Biochemist: The target is the bacterial sulfur reduction protein DsrE: MQVVFHINEEERWHMVLSNVNNFLAEEANAKISIVANGHAVNYYLNDELSDKILNQVDVVACQNSLNKHKINKDRINSLIRVVDSGVVEIAKKQMEGYAYIRP

The starting nanobody, numbered sequentially, is: EVQLVESGGGVVQPGGSLRLSCAASGFTLSDYDMYWYRQAAGIERELIAYIKGSGRTRYVDSVKGRFTISRDNSENTMYLQMNSLRAEDTGLYYCARRGDYYPSGAYGVRNMFHWGQGTLVTVSS

Predicted starting complex, target first:
């Protein structure tokens, strides 16, 4: 099963991560991507993502959103994958058969 | 062609030291974030440290203060200095670089990486 979680609001991170953990508990072999754009990219400065999440989940940041919020990608965890545009990444994932979830 | 070759593994007593090397070819090492992973028998590879293209480093708590990443850009080689080794540090050590594309079907970050063959570190108690 393939799913992409979209987050664009900083305050929704705890709920999204809870949903991802619950999803993995039920579907241990799921292919999960989290794509953050908008204000959600600010969460990456906090260094609060667990090593479990960073190693199991494709965690993605939108470079355009990082630029807008004046975040140098050098300041976020190196396991976070930076793409030029978060919406393009989401579109690519959906064309590859990922289910889209925006909690 | 991207190639990574680890070396420097061996058998060492607890409290001992080893220096691992990761020789890179097919790309300029300082243009990429580079990673060290380790794999103990029967468990999945775990990240232990990385160095960003800028030179900024990060270590997981279990190795912080004991392990140090460095690189020599003229030799296109990354190093891992391992001090105060413990039995729990035993495993295969891999260097890695992120791949250029994340294709459909990839499972987690590990599936997006270029990996070396690994070098075995044994800390015998």
């Amino acid at each position: 099963m393939q799913v992409v979680f979209h987050i664009n609001e900083e305050e929704r991170w705890h709920m999204v991560l809870s949903n991802v953990n619950n999803f993995l508990a039920e579907e241990a072999n799921a292919k999960i991507s989290i794509v953050a754009n908008g204000h959600a990219v600010n969460y990456y400065l906090n260094d609060e993502l667990s090593d479990k999440i960073l190693n199991q989940v494709d965690v993605v940041a939108c470079q355009n959103s990082l630029n807008k919020h004046k975040i140098n990608k050098d300041r976020i965890n190196s396991l976070i994958r930076v793409v030029d545009s978060g919406v393009v990444e989401i579109a690519k994932k959906q064309m590859e058969g990922y289910a889209y979830i925006r909690p | 062609e991207v190639q990574l070759v680890e070396s420097g593994g061996g058998v060492v007593q607890p409290g001992g030291s080893l220096r691992l090397s990761c020789a890179a070819s097919g790309f300029t090492l300082s243009d990429y974030d580079m990673y060290w992973y380790r794999q103990a028998a029967g468990i999945e590879r775990e990240l232990i440290a990385y160095i960003k293209g800028s030179g900024r480093t990060r270590y997981v708590d279990s190795v912080k203060g004991r392990f140090t990443i460095s690189r020599d850009n003229s030799e296109n080689t990354m190093y891992l200095q391992m001090n105060s080794l413990r039995a729990e540090d035993t495993g295969l050590y891999y260097c890695a670089r992120r791949g250029d594309y994340y294709p459909s079907g990839a499972y987690g970050v590990r599936n997006m990486f270029h990996w070396g063959q690994g070098t075995l570190v044994t800390v015998s108690s």

Structural biologist: All structures and binding effects here are a prediction model's presumably reasonable guesses, not measurements.

Biochemist: What does R58Y do in the binder's CDR2?

Structural biologist: R58 forms a salt bridge with target D47. With tyrosine, computed binding goes down sharply. No reliable pose emerges, so I can only infer that the charge pairing matters.

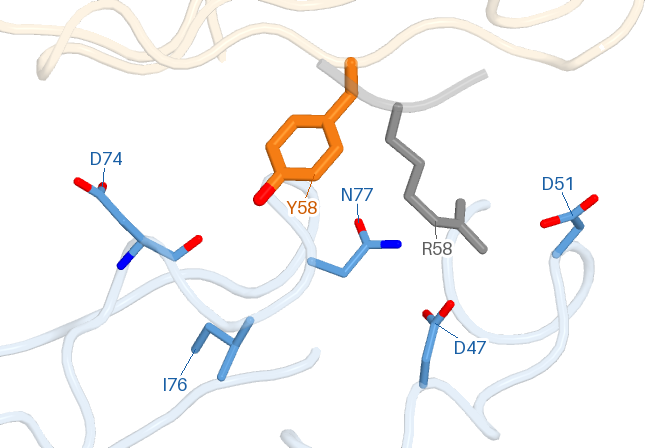
R58Y, with the old side chain gray, the new one orange, and target residues including D47 and D51 blue. Only one of the repeated predictions is pictured each time, with dashes for its possible hydrogen bonds; some don't hold up in repeat predictions, and the text doesn't count them.

Biochemist: And M112L, in CDR3?

Structural biologist: M112 only grazes target D58 and R81. Predicted affinity is about the same. Leucine makes no lasting contact, suggesting this position contributes little.

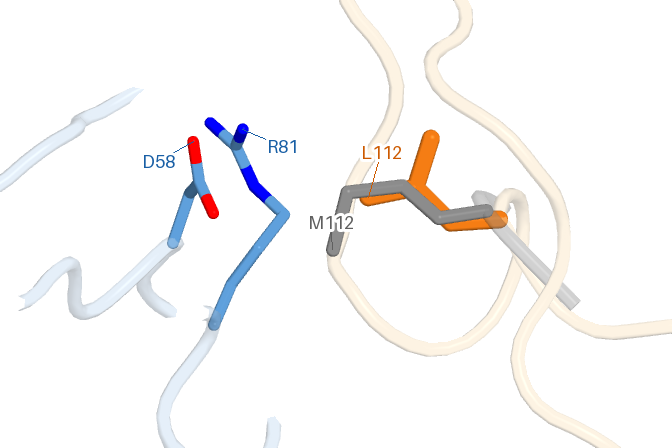
M112L beside target D58 and R81.

Biochemist: What about Y102F in the same loop?

Structural biologist: Y102 rests against target D58, R81 and K93. Computed binding holds level. Phenylalanine has no stable partner, while binder V109 gains contact with target N55, so the tyrosine's packing seems dispensable or compensated.

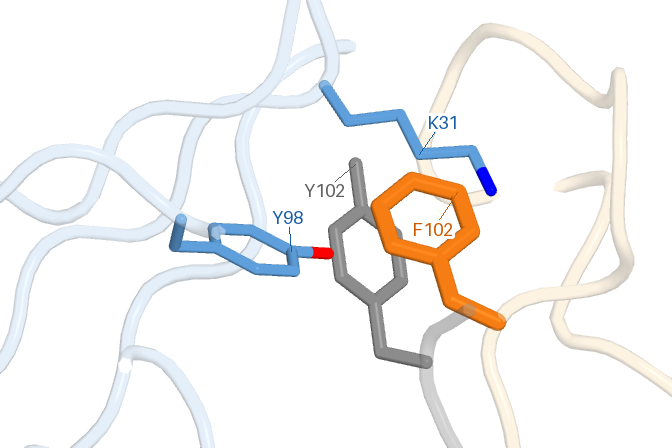
Y102F near target K31 and Y98, with the old binder laid onto the new pose.

Biochemist: How does G108P fare?

Structural biologist: This CDR3 glycine just brushes target N55 and Q56. The variant is predicted to bind far more tightly and becomes the best design so far. Proline packs against target N55; among other shifts, binder R58 adds a salt bridge to target D51 and binder V109 meets target L79. Added packing surface, and perhaps a stiffer loop, could explain it.

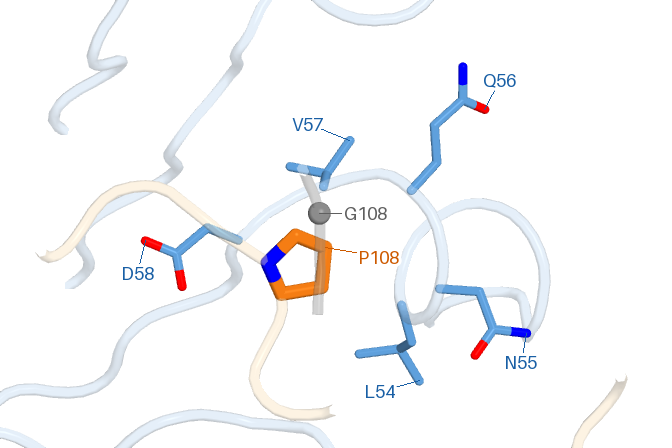
G108P alongside target residues L54 through D58.

Biochemist: Carrying P108 forward, what does R56F do?

Structural biologist: R56, in CDR2, makes a salt bridge with target D74 and hydrogen bonds to its backbone. Predicted affinity decreases. Phenylalanine merely lies against D74, probably a poor exchange for polar bonds to an acidic residue.

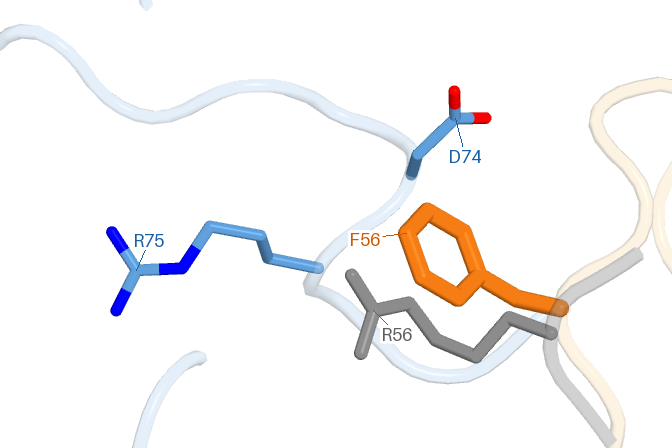
R56F beside target D74 and R75.

Biochemist: And Y50I, also in CDR2?

Structural biologist: Y50 covers target N77 and S78 and hydrogen bonds to the S78 backbone. Computed binding goes down steeply. The binder cannot be placed with confidence, but isoleucine presumably lacks the necessary reach and hydroxyl.

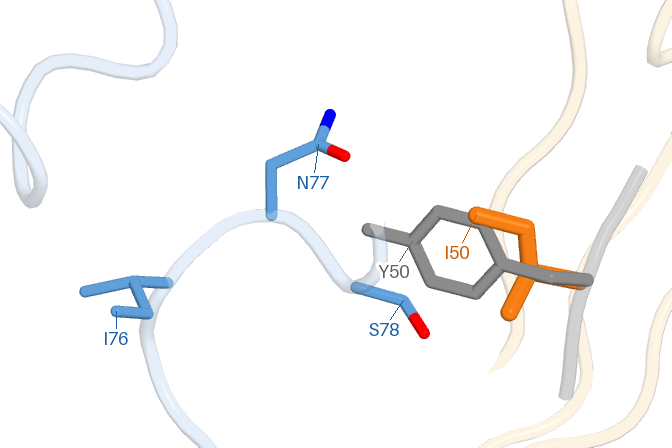
Y50I laid onto the earlier design's pose, near target I76, N77 and S78.

Biochemist: What does R58Y do with P108 present?

Structural biologist: Here R58 lies against target D47 and forms salt bridges with D47 and D51. The variant is predicted to bind much more weakly. Tyrosine hydrogen bonds to D51, but a neutral hydroxyl apparently cannot replace a positive charge at this acidic patch.

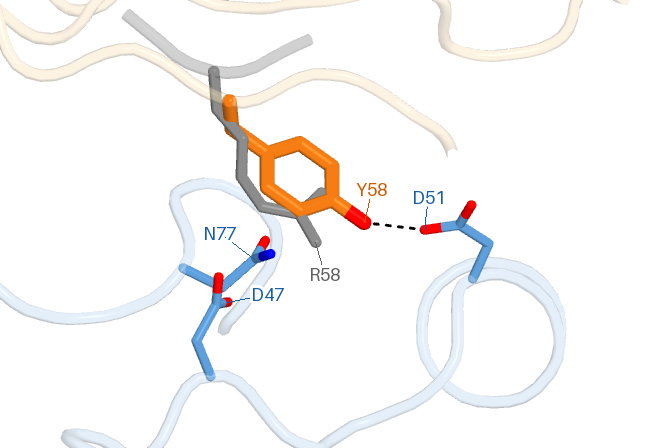
R58Y with target D47, D51 and N77.

Biochemist: How about Y50S?

Structural biologist: This removes the ring lying over target N77 and S78. Predicted affinity decreases greatly. Serine does hydrogen bond to S78, but the pose shifts, and binder D33 and R98 lose their hydrogen bonds to that residue. The ring may help seat the whole binder.

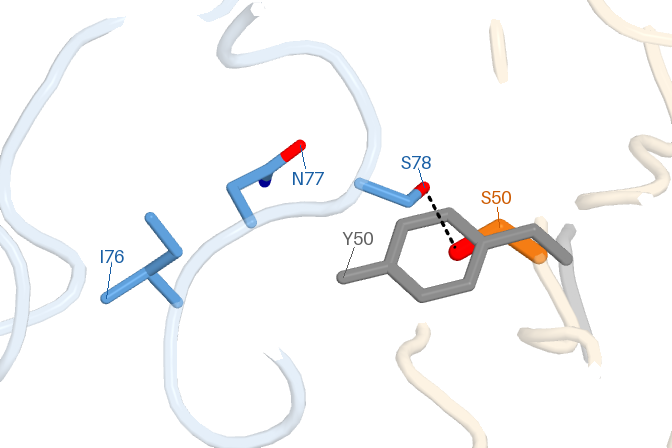
Y50S near target I76, N77 and S78.

Biochemist: And Y50T?

Structural biologist: The same tyrosine contacts with target N77 and S78 are at stake. Computed binding goes far down. Threonine scarcely reaches S78, and binder Y35 loses its bond to that side chain. A hydroxyl on a short side chain seems insufficient.

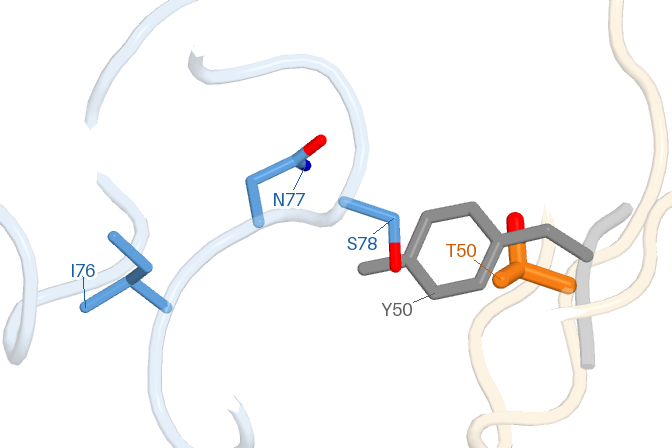
Y50T near target I76, N77 and S78.

Biochemist: What happens with F113N in CDR3?

Structural biologist: F113 sits against target L79. Predicted affinity decreases sharply. Asparagine makes no persistent contact, and binder V109 loses its packing on target L79 and R81. The phenylalanine probably supports a hydrophobic cluster that a small polar residue cannot maintain.

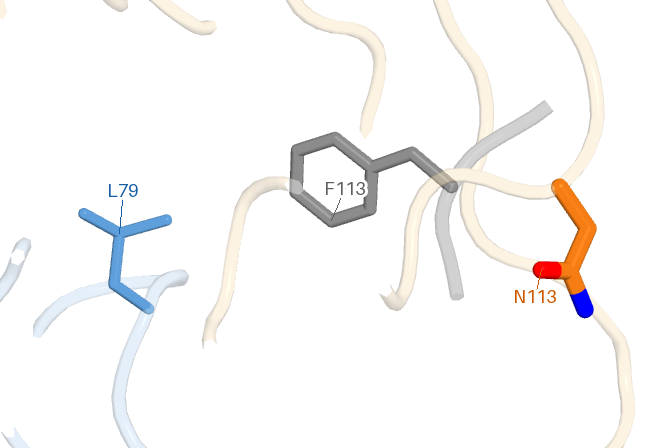
F113N beside target L79.

Biochemist: What about K52D in CDR2?

Structural biologist: K52 lies along target D74 and hydrogen bonds to the backbones of K73, D74 and I76. This variant is predicted to bind far more weakly. There is no trustworthy pose, though aspartate cannot donate to backbone carbonyls and would likely repel D74.

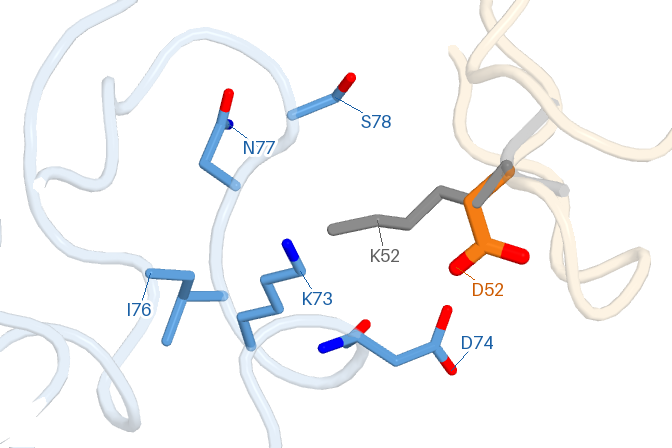
K52D laid onto the earlier design's pose, near target K73, D74 and I76.

Biochemist: And P108L?

Structural biologist: The proline rests on target N55. With leucine, computed binding goes up, making this the best design so far. L108 packs against target V57 and D58, while binder Y107 gains contact with target I32 and a hydrogen bond to the target's Q56 backbone. Since both proline and leucine outdo glycine, filling space here probably matters more than rigidity alone.

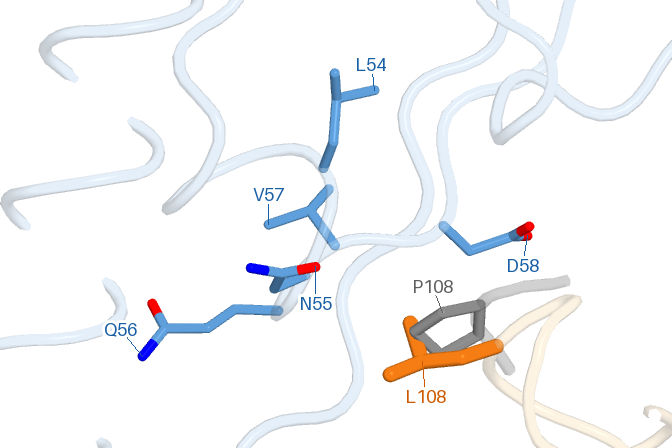
P108L alongside target residues L54 through D58.

Biochemist: With L108 carried forward, what does R56Y do?

Structural biologist: R56 still holds target D74 through a salt bridge and a backbone hydrogen bond. Predicted affinity is essentially unchanged. Tyrosine lies against target D74 and R75 and hydrogen bonds to R75. That bond may supply what phenylalanine lacked, although the variants also differ at binder position 108. The arginine stays.

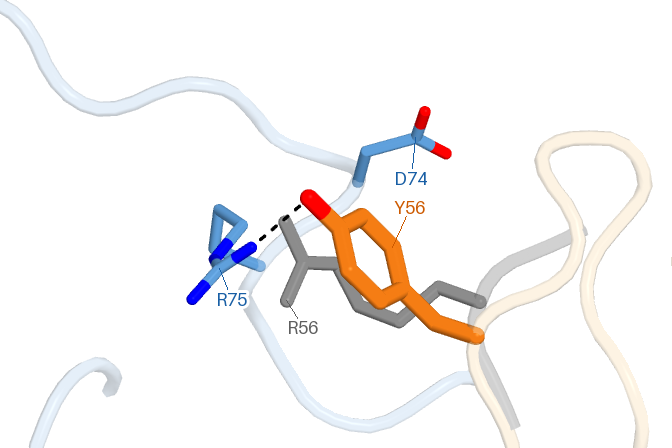
R56Y beside target D74 and R75.

Biochemist: How does R98P fare in CDR3?

Structural biologist: R98 hydrogen bonds to the backbone of target S78. Computed binding goes down heavily. The pose is too uncertain to read, but proline cannot donate that bond and may distort the base of the loop.

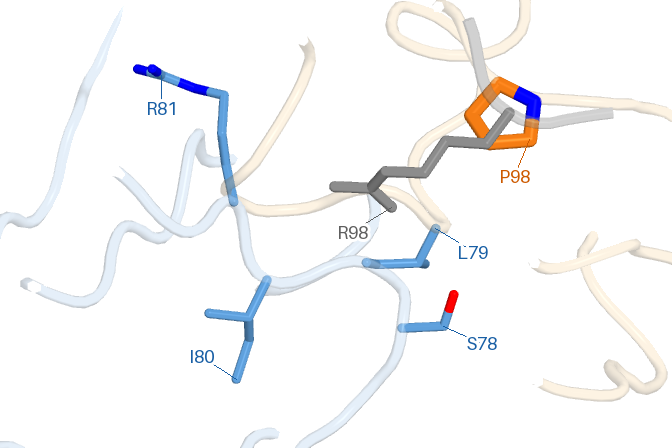
R98P laid onto the earlier design's pose, near target residues S78 through R81.

Biochemist: And K52S?

Structural biologist: The lysine bonds to the target backbone at K73, D74 and I76, and touches D74 and S78. Predicted affinity decreases by a wide margin. Serine bonds only to D74, binder R56 loses its salt bridge there, and binder D33 now sits near that like charge. Lysine's length and positive charge may both matter.

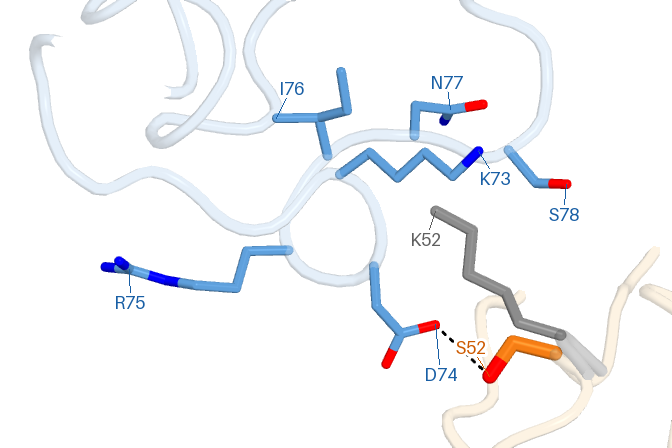
K52S alongside target residues K73 through S78.

Biochemist: What does R110L do in CDR3?

Structural biologist: R110 hydrogen bonds to the backbone of target N55. The variant is predicted to bind about as tightly. Leucine hardly meets N55, but the backbones of binder G105 and A106 gain bonds to target E96 and K93, respectively, possibly offsetting the loss.

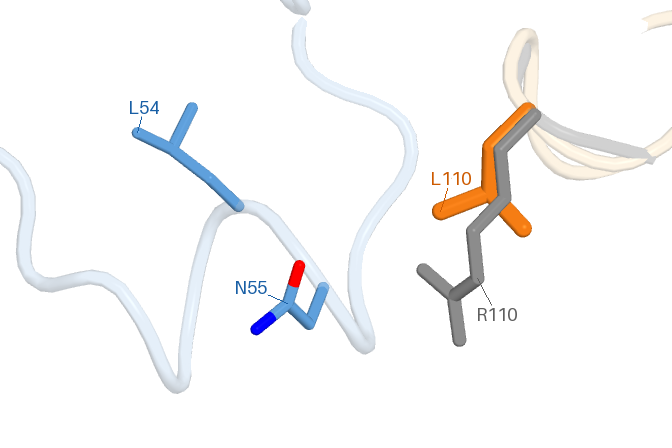
R110L beside target L54 and N55.

Biochemist: What about Y50S with L108 present?

Structural biologist: Y50 still covers target N77 and S78 and bonds to the S78 backbone. Computed binding again goes far down. This time serine has no lasting contact, binder K52 loses its bond to target K73, and binder R56 loses its salt bridge to target D74. The tyrosine appears to support its neighbours' contacts too.

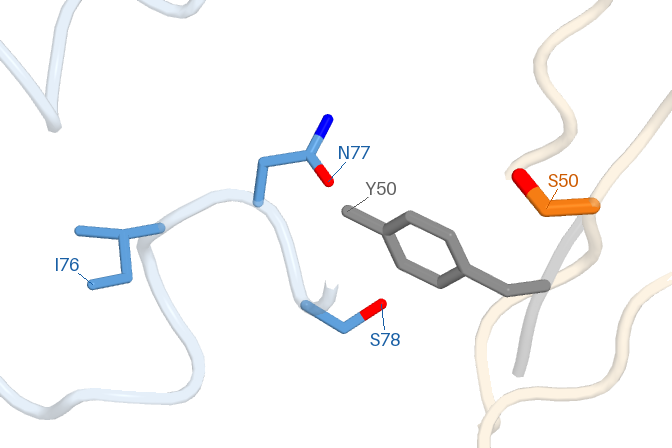
Y50S with target I76, N77 and S78.

Biochemist: And S104R in CDR3?

Structural biologist: S104 hydrogen bonds to target E96. Predicted affinity barely moves. Arginine finds no stable partner despite the nearby acid, suggesting this contact contributes little.

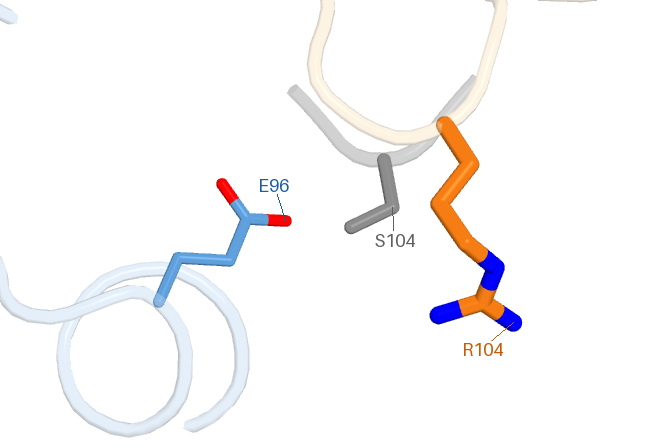
S104R beside target E96.

Biochemist: How about Y107F?

Structural biologist: Y107 lies against target K31, I32, Q56 and D58, and hydrogen bonds to the I32 and Q56 backbones. Computed binding stays about level. Phenylalanine keeps the packing on K31, I32 and D58, so the hydroxyl seems dispensable.

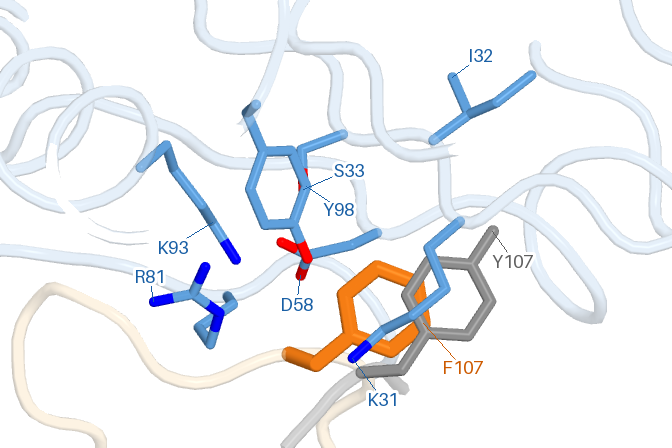
Y107F among target residues including K31, I32 and D58.

Biochemist: Which design is best overall?

Structural biologist: The one carrying G108L, reached by way of proline. It has a confidently modelled interface and is predicted to bind far more tightly than the start: EVQLVESGGGVVQPGGSLRLSCAASGFTLSDYDMYWYRQAAGIERELIAYIKGSGRTRYVDSVKGRFTISRDNSENTMYLQMNSLRAEDTGLYYCARRGDYYPSGAYLVRNMFHWGQGTLVTVSS

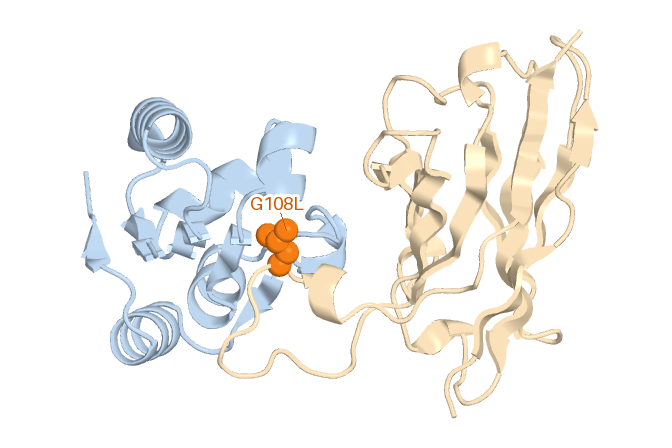
The final complex, with the target pale blue, the binder pale orange and the G108L side chain as orange spheres.

Biochemist: So what does this target want from a binder?

Structural biologist: The predictions favor a grip centred on the target loop around N77, S78 and L79. Binder Y50 supplies a long aromatic side chain with a hydroxyl, R98 a hydrogen bond to the backbone, and F113 hydrophobic support. Binder D33 and Y35 also bond to target S78, but no variant tests them.

They also favor long, positive side chains facing the target's acids: binder K52 at target D74 and the surrounding backbone, and binder R58 at target D47 and D51. Binder position 56 accepts arginine or tyrosine, both able to hydrogen bond. Position 108 prefers nonpolar bulk, with leucine against target V57 and D58 the best of those tried, while binder positions 102, 104, 107, 110 and 112 tolerate the mutations tested.

The predictions argue against smaller side chains at binder position 50, losing the positive charge at 52 or 58, phenylalanine at 56, proline at 98, glycine at 108 and a small polar residue at 113.